# Fitting a nanobody to an S24 peptidase

A tryptophan, with its broad double ring, sits on a β-strand of the S24 family peptidase from Oxalobacter vibrioformis. The surface around it is our target, and our binder is a 113-residue nanobody. Every structure and binding outcome here is predicted by computer rather than measured.

Target sequence: MNRNSSFLFRVAGDSMEGVGIFDGDVIVVDKSIEPRHNMIVVAVIDGGFTVKRLFKKEKIVRLIPENPKYDPIDFHEGQEMQVWGVVTSCIRKLF

Starting nanobody: QVQLQESGGGLVQAGGSLRLSCAASGNILGLNILGWYRQAPGKEREFVAAIPSDGETNYADSVKGRFTISRDNAKNTVYLQMNSLKPEDTAVYYCASINAGYWGQGTQVTVSS

The two are predicted to dock like this:
């Protein structure tokens, strides 16, 4: 973990349960890592900060939840999305 | 734990300015990403601005160029300078620890036409 570029986020909600990231977990997010296709990222969108899987192939960028009850987030012309950082670890308090 | 206390809300005419303050205290990890959300009557709470401890700010599109977020790390205080206010900016403004998920009580901002 890179202390100067890493931040801790408390996960809210269940959109990433399919990859074992649950409500209340703490994720480690590294801002220094270049985001690539299929990484789990924290992104900043109109609704604020969100945790999703990044789909990034050719000209297509999507944010994909890892829970089938939610839909992917597609980006339209004029809509801003910034990958804020890449999720490197998930920490769960067991007691 | 993080405690957040907003101040500086009030009534202002369209085109005017207002500065919100938020005194933050508590666990230092919960103070890493501070920011503001707002909630207008009948609408869902929406993101306004964020300022991480490294100072790289983020803004909602609707406020870019008009609002400026800043922080004073020595005082653990976050500010939202709101310029060129519009009636649609009328809302309760909440200070937040974004990464830790804590919220303040809110301060009302009302922009009259």
């Amino acid at each position: 973990m890179n202390r100067n570029s890493s931040f801790l986020f408390r996960v809210a909600g269940d959109s990433m349960e399919g990859v074992g990231i649950f409500d209340g977990d703490v994720i480690v997010v590294d801002k220094s890592i270049e985001p690539r296709h299929n990484m789990i990222v924290v992104a900043v969108i109109d609704g604020g900060f969100t945790v999703k899987r990044l789909f990034k192939k050719e000209k297509i960028v999507r944010l994909i939840p890892e829970n089938p009850k939610y839909d992917p987030i597609d980006f339209h012309e004029g809509q801003e999305m910034q990958v804020w950082g890449v999720v490197t670890s998930c920490i769960r308090k067991l007691f | 734990q993080v405690q957040l206390q907003e101040s500086g809300g009030g009534l202002v005419q369209a085109g005017g300015s207002l500065r919100l303050s938020c005194a933050a205290s508590g666990n230092i990890l919960g103070l890493n990403i501070l920011g503001w959300y707002r909630q207008a009557p009948g609408k869902e709470r929406e993101f306004v601005a964020a300022i991480p401890s490294d100072g790289e700010t983020n803004y909602a599109d609707s406020v870019k160029g008009r609002f400026t977020i800043s922080r004073d790390n020595a005082k653990n205080t976050v500010y939202l300078q709101m310029n060129s206010l519009k009636p649609e900016d009328t809302a309760v403004y909440y200070c937040a620890s974004i990464n830790a998920g804590y919220w303040g009580q809110g301060t009302q901002v009302t922009v009259s036409s």

Numbering is sequential along each chain, with no antibody scheme. The tryptophan is target W84, in a site that also includes F7, F9 and F49. Initially, binder I33 and P52 lie against W84 and F7, while binder F47, A50 and I98 meet F49. Each design makes replacements in the template, the best nanobody so far.

## 1. A50I/E56Y

Problem: Is A50I/E56Y worth synthesizing for tighter binding?

Solution: No, it is predicted to bind worse. In CDR2 of the template, A50 touches target F49 and E56 forms a salt bridge with target K31. The variant has no reliable placement. Isoleucine may crowd F49, and tyrosine removes a charge, but their effects cannot be separated.

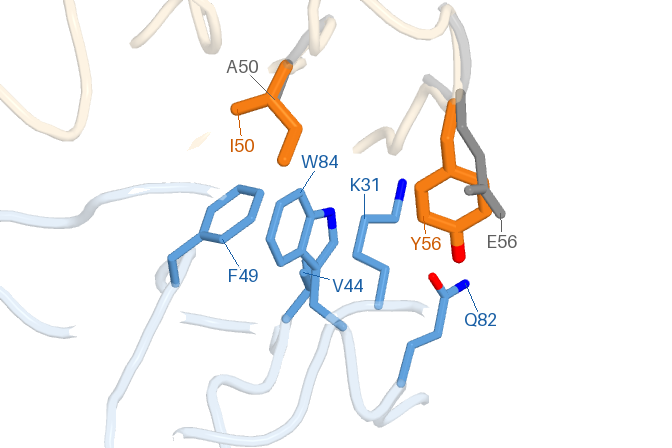
A50I/E56Y overlaid on the template pose near target K31, F49 and W84, with old side chains gray, new ones orange and target residues blue. Each close-up shows one of several predicted models, with close polar atoms joined by dashes; a bond that most other predictions lack is treated as absent in the text.

## 2. P52R

Problem: P52R would impair recognition of the target. True?

Solution: True, predicted recognition suffers. The compact CDR2 proline rests against target F7 and W84, and with arginine the model settles on no clear binding mode. The long, charged side chain may be hard to accommodate in this template.

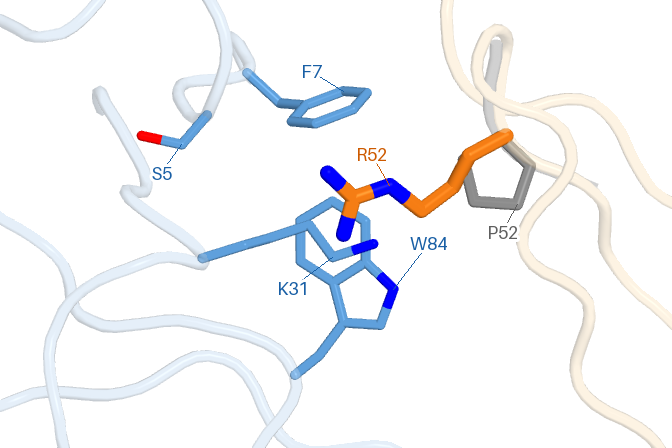
P52R overlaid on the template pose near target F7, K31 and W84.

## 3. I98R/N99D

Problem: With I98R/N99D, would the complex be more or less stable?

Solution: Less stable, the model predicts. In the binder's CDR3, I98 leans on target F49, while N99 touches target F9 and hydrogen-bonds to the backbone of L8 and R10. The variant's position is uncertain. Both replacements put charge beside aromatic rings, and aspartate lacks asparagine's side-chain hydrogen-bond donor, so either could hurt.

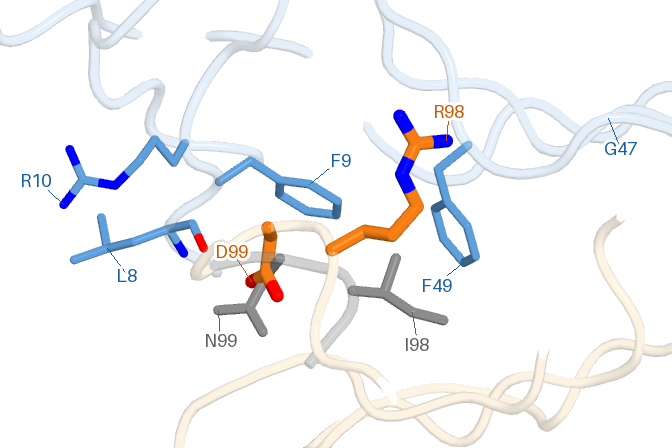
I98R/N99D overlaid on the template pose near target L8, F9, R10 and F49.

## 4. L31N

Problem: Does L31N raise binding?

Solution: It does, by a large predicted margin. The CDR1 leucine has no lasting target contact, whereas asparagine hydrogen-bonds to the backbone of target R3 and S6 and touches F7. Its amide plausibly secures the target's N-terminal stretch. Binder I33 also gains contact with target F49, and binder D61 a backbone hydrogen bond with target D46. This becomes the template.

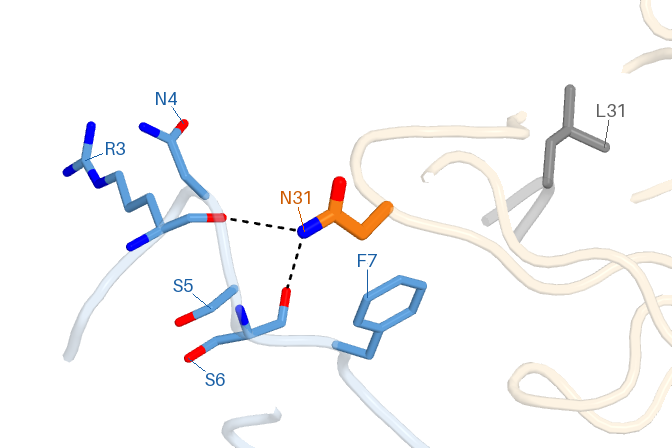
L31N near target R3, S6 and F7, with the old binder overlaid on the new pose.

## 5. S53G/D54E/I98L/Y102H

Problem: Does S53G/D54E/I98L/Y102H leave binding intact?

Solution: No, predicted binding is severely impaired. Binder S53 only grazes target F7 and binder Y102 has no steady partner, but D54 pairs with target K31 and I98 meets target F49. No convincing complex emerges. Even conservative replacements alter reach and branching, though the culprit here is unknown.

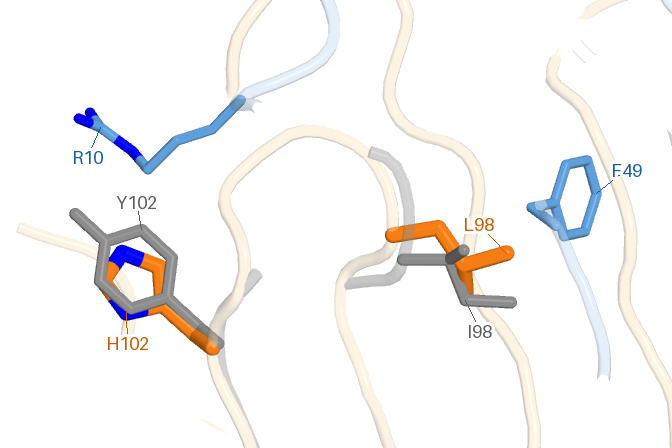
I98L/Y102H overlaid on the template pose near target R10 and F49.

## 6. P52R/N58A

Problem: How is binding affected by P52R/N58A?

Solution: Positively, in the prediction. Binder R52 gives up proline's contact with target F7, lies against K31 and W84, and hydrogen-bonds to W84's backbone. Binder A58 loses asparagine's hydrogen bond to target Q82 but keeps V44 and adds W84. Binder A50 and E56 also reach W84, and binder F47 meets target V44, although E56 loses its salt bridge.

P52R alone ranks worse in design 2, so arginine apparently depends on the binder's N31, A58 or both. Both replacements join the template.

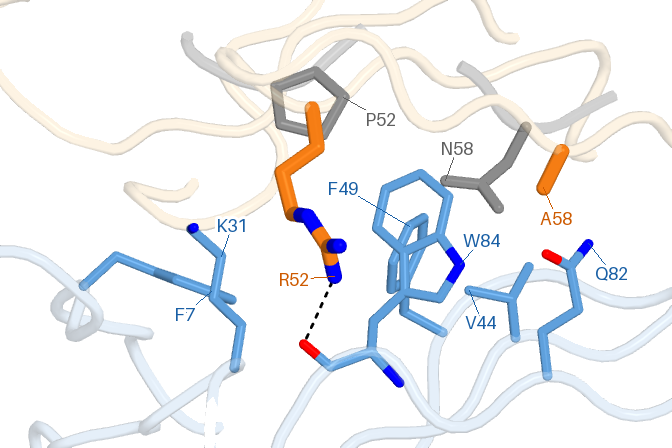
P52R/N58A near target K31, V44, Q82 and W84.

## 7. A50G/R52K/D54V/A100Y

Problem: Is A50G/R52K/D54V/A100Y worth making for a tighter grip?

Solution: No, it is expected to bind far worse, and it cannot be placed with confidence. Glycine removes the binder methyl touching target F49 and W84, lysine may miss arginine's bond to the W84 backbone, and valine cannot form a salt bridge with target K31. Binder A100 only brushes target R10, leaving tyrosine's role unclear.

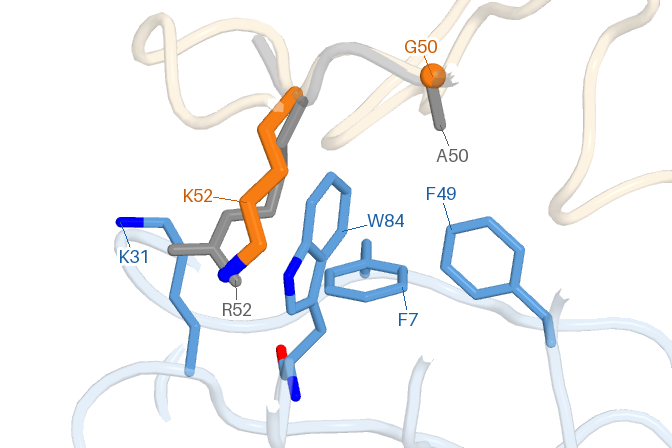
A50G/R52K overlaid on the template pose near target K31, F49 and W84.

## 8. I33L/R52Y/D54E/E56H

Problem: I33L/R52Y/D54E/E56H would weaken recognition. True?

Solution: True, and the predicted loss is large. Binder I33 nestles among target F7, F9, F49 and W84, while binder R52, D54 and E56 together cover target K31 and W84. The variant finds no dependable fit, perhaps because so much of the surface facing the tryptophan changes shape at once.

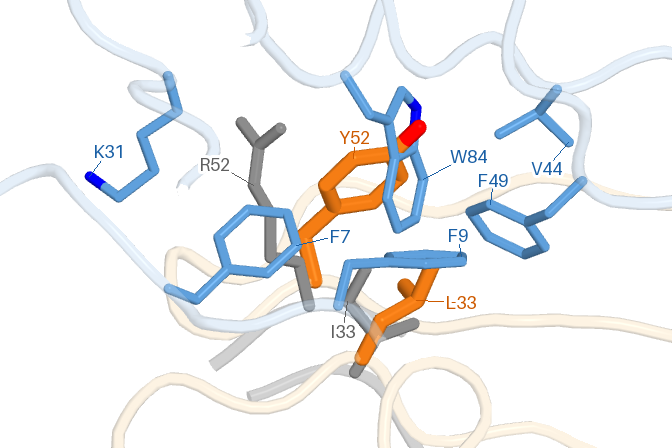
I33L/R52Y overlaid on the template pose near target F7, F9, F49 and W84.

## 9. N31L/R52P

Problem: Would N31L/R52P make the complex more or less stable?

Solution: Far less stable by prediction, with no well-defined arrangement. Restoring these starting residues removes the binder side chains that, in this template, hydrogen-bond to the target backbone at N4, S6 and W84. Only N58A remains, which suggests that it cannot sustain the gains by itself.

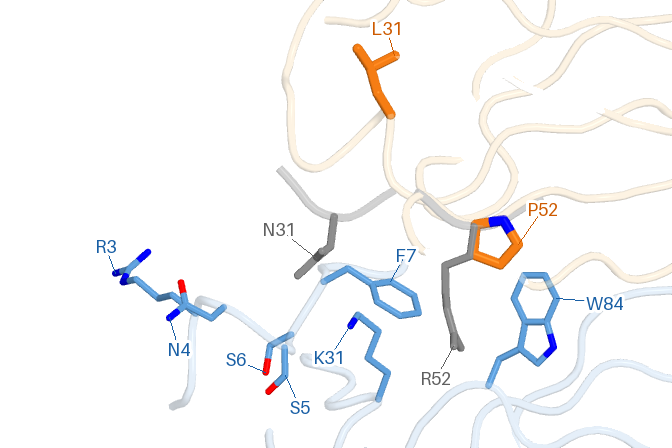
N31L/R52P overlaid on the template pose near target N4, S6, K31 and W84.

## 10. D54N/I98P

Problem: Does D54N/I98P strengthen binding?

Solution: It doesn't; predicted binding falls sharply and the pose becomes uncertain. Asparagine lacks the charge that pairs binder D54 with target K31. Proline replaces the isoleucine against target F49 and may distort the CDR3 backbone. Either could contribute.

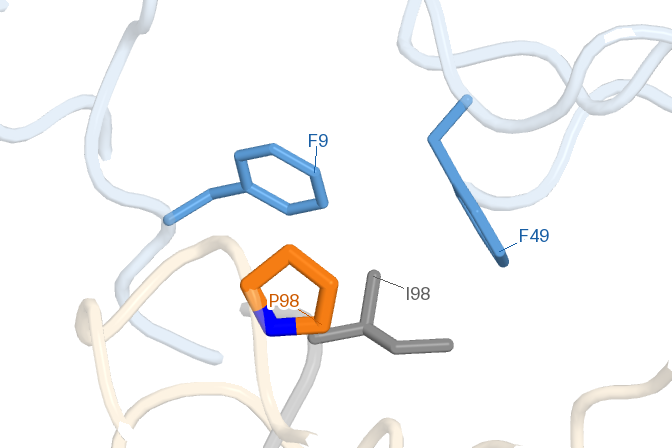
I98P overlaid on the template pose near target F9 and F49.

## 11. N31Q/I33L/T57R/A58R

Problem: Is binding preserved with N31Q/I33L/T57R/A58R?

Solution: No, modelled binding is much worse, without a trustworthy pose. Binder A58 sits against target V44 and W84, with T57 skimming target Q82 and W84, so two arginines may overcrowd this patch. The CDR1 replacements could also disturb N31's bonds to the target backbone and I33's fit among the aromatic rings.

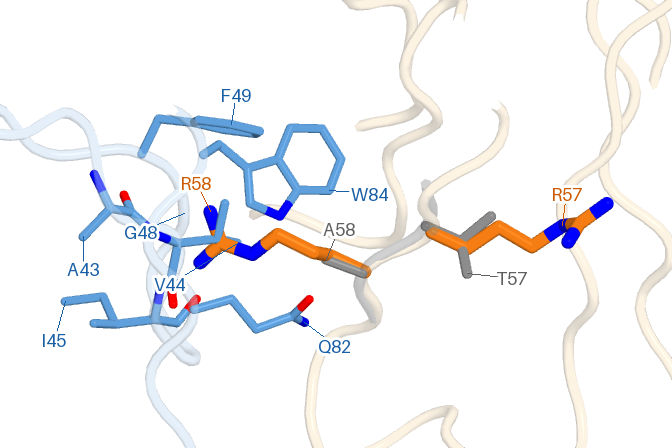
T57R/A58R overlaid on the template pose near target V44, Q82 and W84.

## 12. N31H/I51V/E56L/A100L

Problem: What does N31H/I51V/E56L/A100L do to binding?

Solution: It improves predicted binding. Binder L56 keeps glutamate's contact with target W84, and a nonpolar side chain plausibly suits that ring better. Binder V51 still only grazes W84, and L100 lightly touches target L8 and R10.

Binder H31 keeps none of asparagine's steady contacts and D54 loses its salt bridge, so those interactions appear dispensable here. Meanwhile, binder N32 gains target F7, and binder F47 gains target G47. No single replacement can take the credit, and all four enter the template.

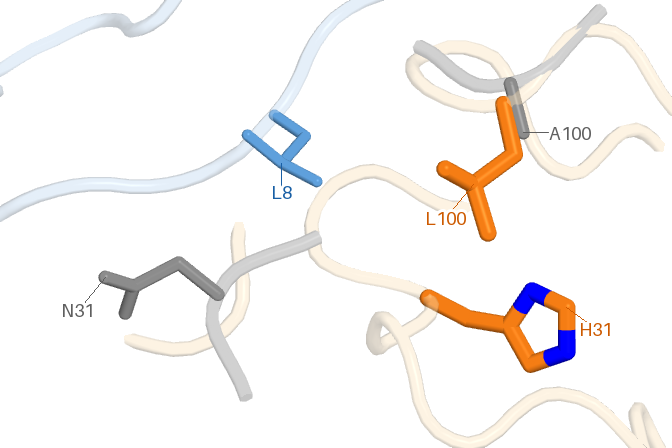
N31H/A100L with target L8, the old binder overlaid on the new pose.

## 13. D54L/I98Y/N99F/L100E

Problem: If tighter binding is the goal, is D54L/I98Y/N99F/L100E worth synthesizing?

Solution: No, the prediction is far worse and offers no clear pose. Binder D54 and L100 are peripheral, but I98 meets target F49, and N99 touches target F7 and F9 while bonding to the L8 and R10 backbone. Two aromatic rings may not fit here, and phenylalanine cannot replace the amide's hydrogen bond.

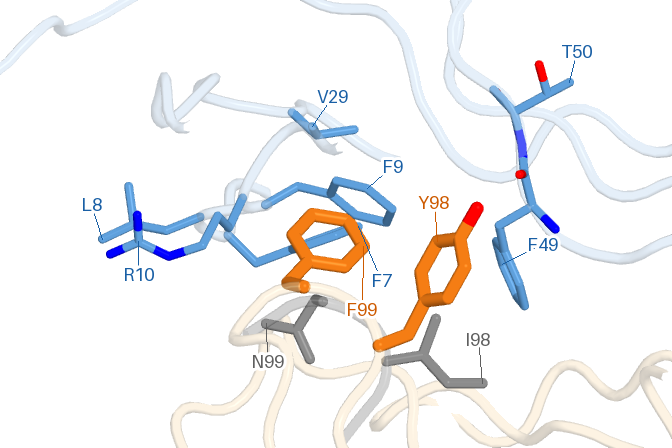
I98Y/N99F overlaid on the template pose near target F7, L8, F9 and F49.

## 14. L56Y

Problem: L56Y would impair recognition. True or false?

Solution: True, according to the model. Like leucine, binder Y56 rests on target W84, and it adds a hydrogen bond to target Q82. The contacts do not explain the decline, a reminder that an extra hydrogen bond guarantees nothing.

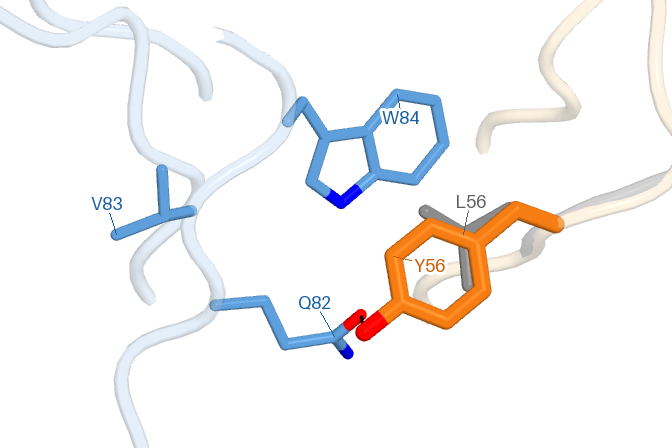
L56Y near target Q82, V83 and W84.

## 15. A50V/T57V/N99T/L100Q

Problem: Is the complex more or less stable with A50V/T57V/N99T/L100Q?

Solution: Much less stable in the model, which cannot locate the binder reliably. Binder A50 fits against target F49 and W84, where valine may be too bulky. Threonine at 99 may fall short of target L8's backbone. Binder T57, with its backbone hydrogen bond to target Q82, and the peripheral L100 change too, so the cause stays open.

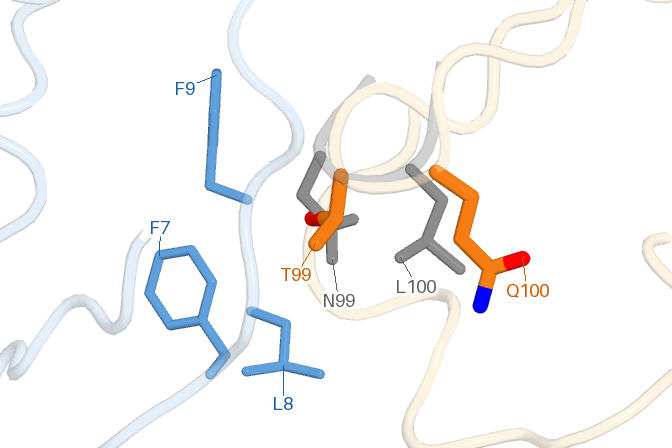
N99T/L100Q overlaid on the template pose near target F7, L8 and F9.

## 16. N32S/A58V/I98T/N99F

Problem: Does N32S/A58V/I98T/N99F increase binding?

Solution: It doesn't; computed binding drops steeply, leaving no settled complex. All four binder positions touch the target in the template: 32 at F7, 58 at V44 and W84, 98 at F49, and 99 along F7 to R10. Losing N99's amide and making position 98 more polar are plausible causes, though neither is isolated.

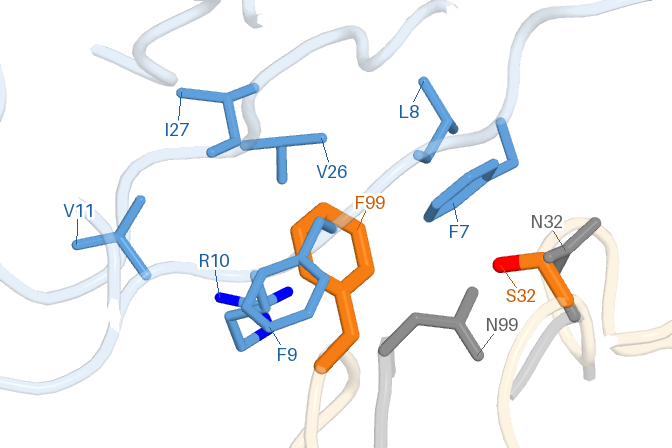
N32S/N99F overlaid on the template pose near target F7, L8, F9 and R10.

## 17. L100Y

Problem: Does L100Y leave binding intact?

Solution: No, it impairs predicted binding. The CDR3 leucine only skims target L8 and R10, while tyrosine settles against L8. However, binder N99 loses contact with target F7, and binder F47 with target G47. The larger ring may gain its contact by shifting the rest of the interface.

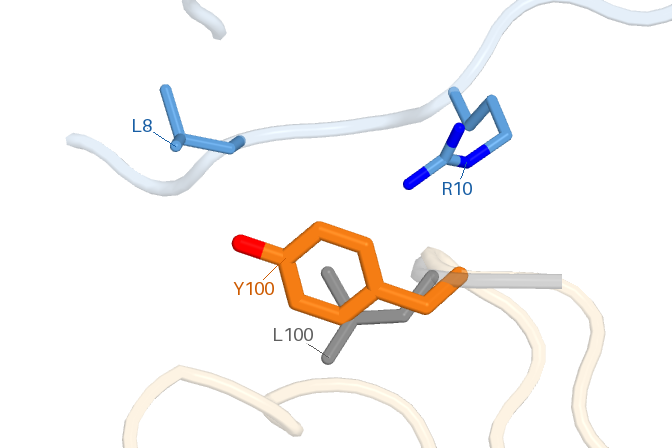
L100Y near target L8 and R10.

## 18. R52N

Problem: How does binding respond to R52N?

Solution: Very negatively, the model predicts. Binder R52 lies against target K31 and W84 and bonds to the W84 backbone, despite sharing K31's positive charge. Asparagine yields no credible pose. It is probably too short to reproduce these contacts, which seem to outweigh any repulsion.

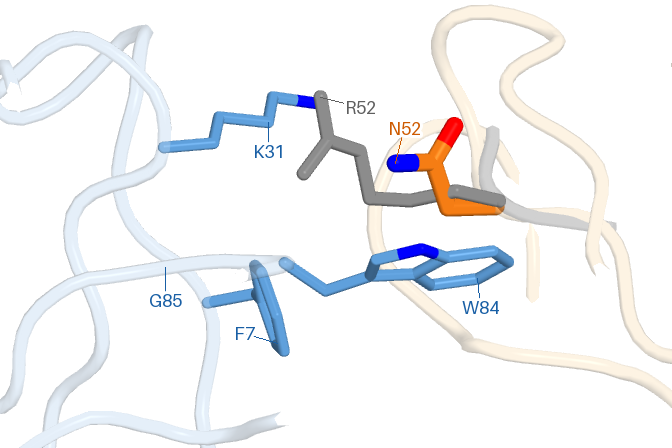
R52N overlaid on the template pose near target K31, W84 and G85.

## What this target wants

The best nanobody is design 12, which carries L31H/I51V/P52R/E56L/N58A/A100L. It ranks far above the start in predicted binding, and its interface is modelled with confidence.

Final nanobody: QVQLQESGGGLVQAGGSLRLSCAASGNILGHNILGWYRQAPGKEREFVAAVRSDGLTAYADSVKGRFTISRDNAKNTVYLQMNSLKPEDTAVYYCASINLGYWGQGTQVTVSS

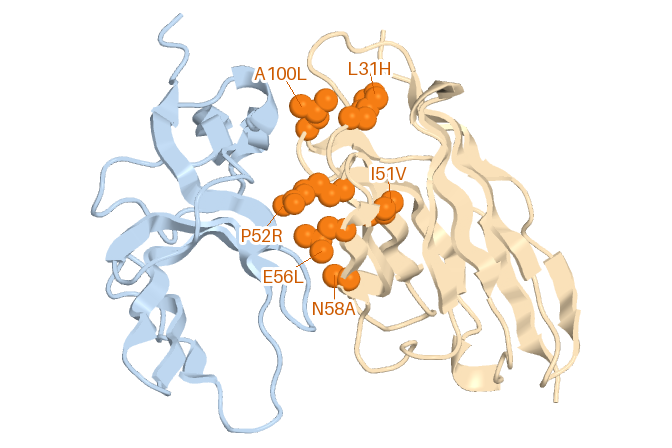
The whole final complex, with the target pale blue, the binder pale orange and side chains that differ from the start as orange spheres.

The predictions favor close nonpolar cover for the target's aromatic patch of F7, F9, F49 and W84. Binder I33, F47, A50 and I98 supply it, joined around W84 by leucine at 56 and a small alanine at 58, although none of these is tested alone.

They also favor polar side chains that reach the target backbone: asparagine at binder 99 and, with suitable changes elsewhere, arginine at 52. At binder 31, asparagine greatly outperforms leucine, yet the best design carries a histidine without steady contacts. Binder K64 keeps a salt bridge with target E80, whereas those to target K31 appear expendable.

The predictions disfavor shortening binder R52 to asparagine and placing tyrosine at 56 or 100, even where it adds a contact. Every design that alters binder I33, A50, I98 or N99 also ranks lower, always with other replacements present, so the cautious choice is to keep those four as they are.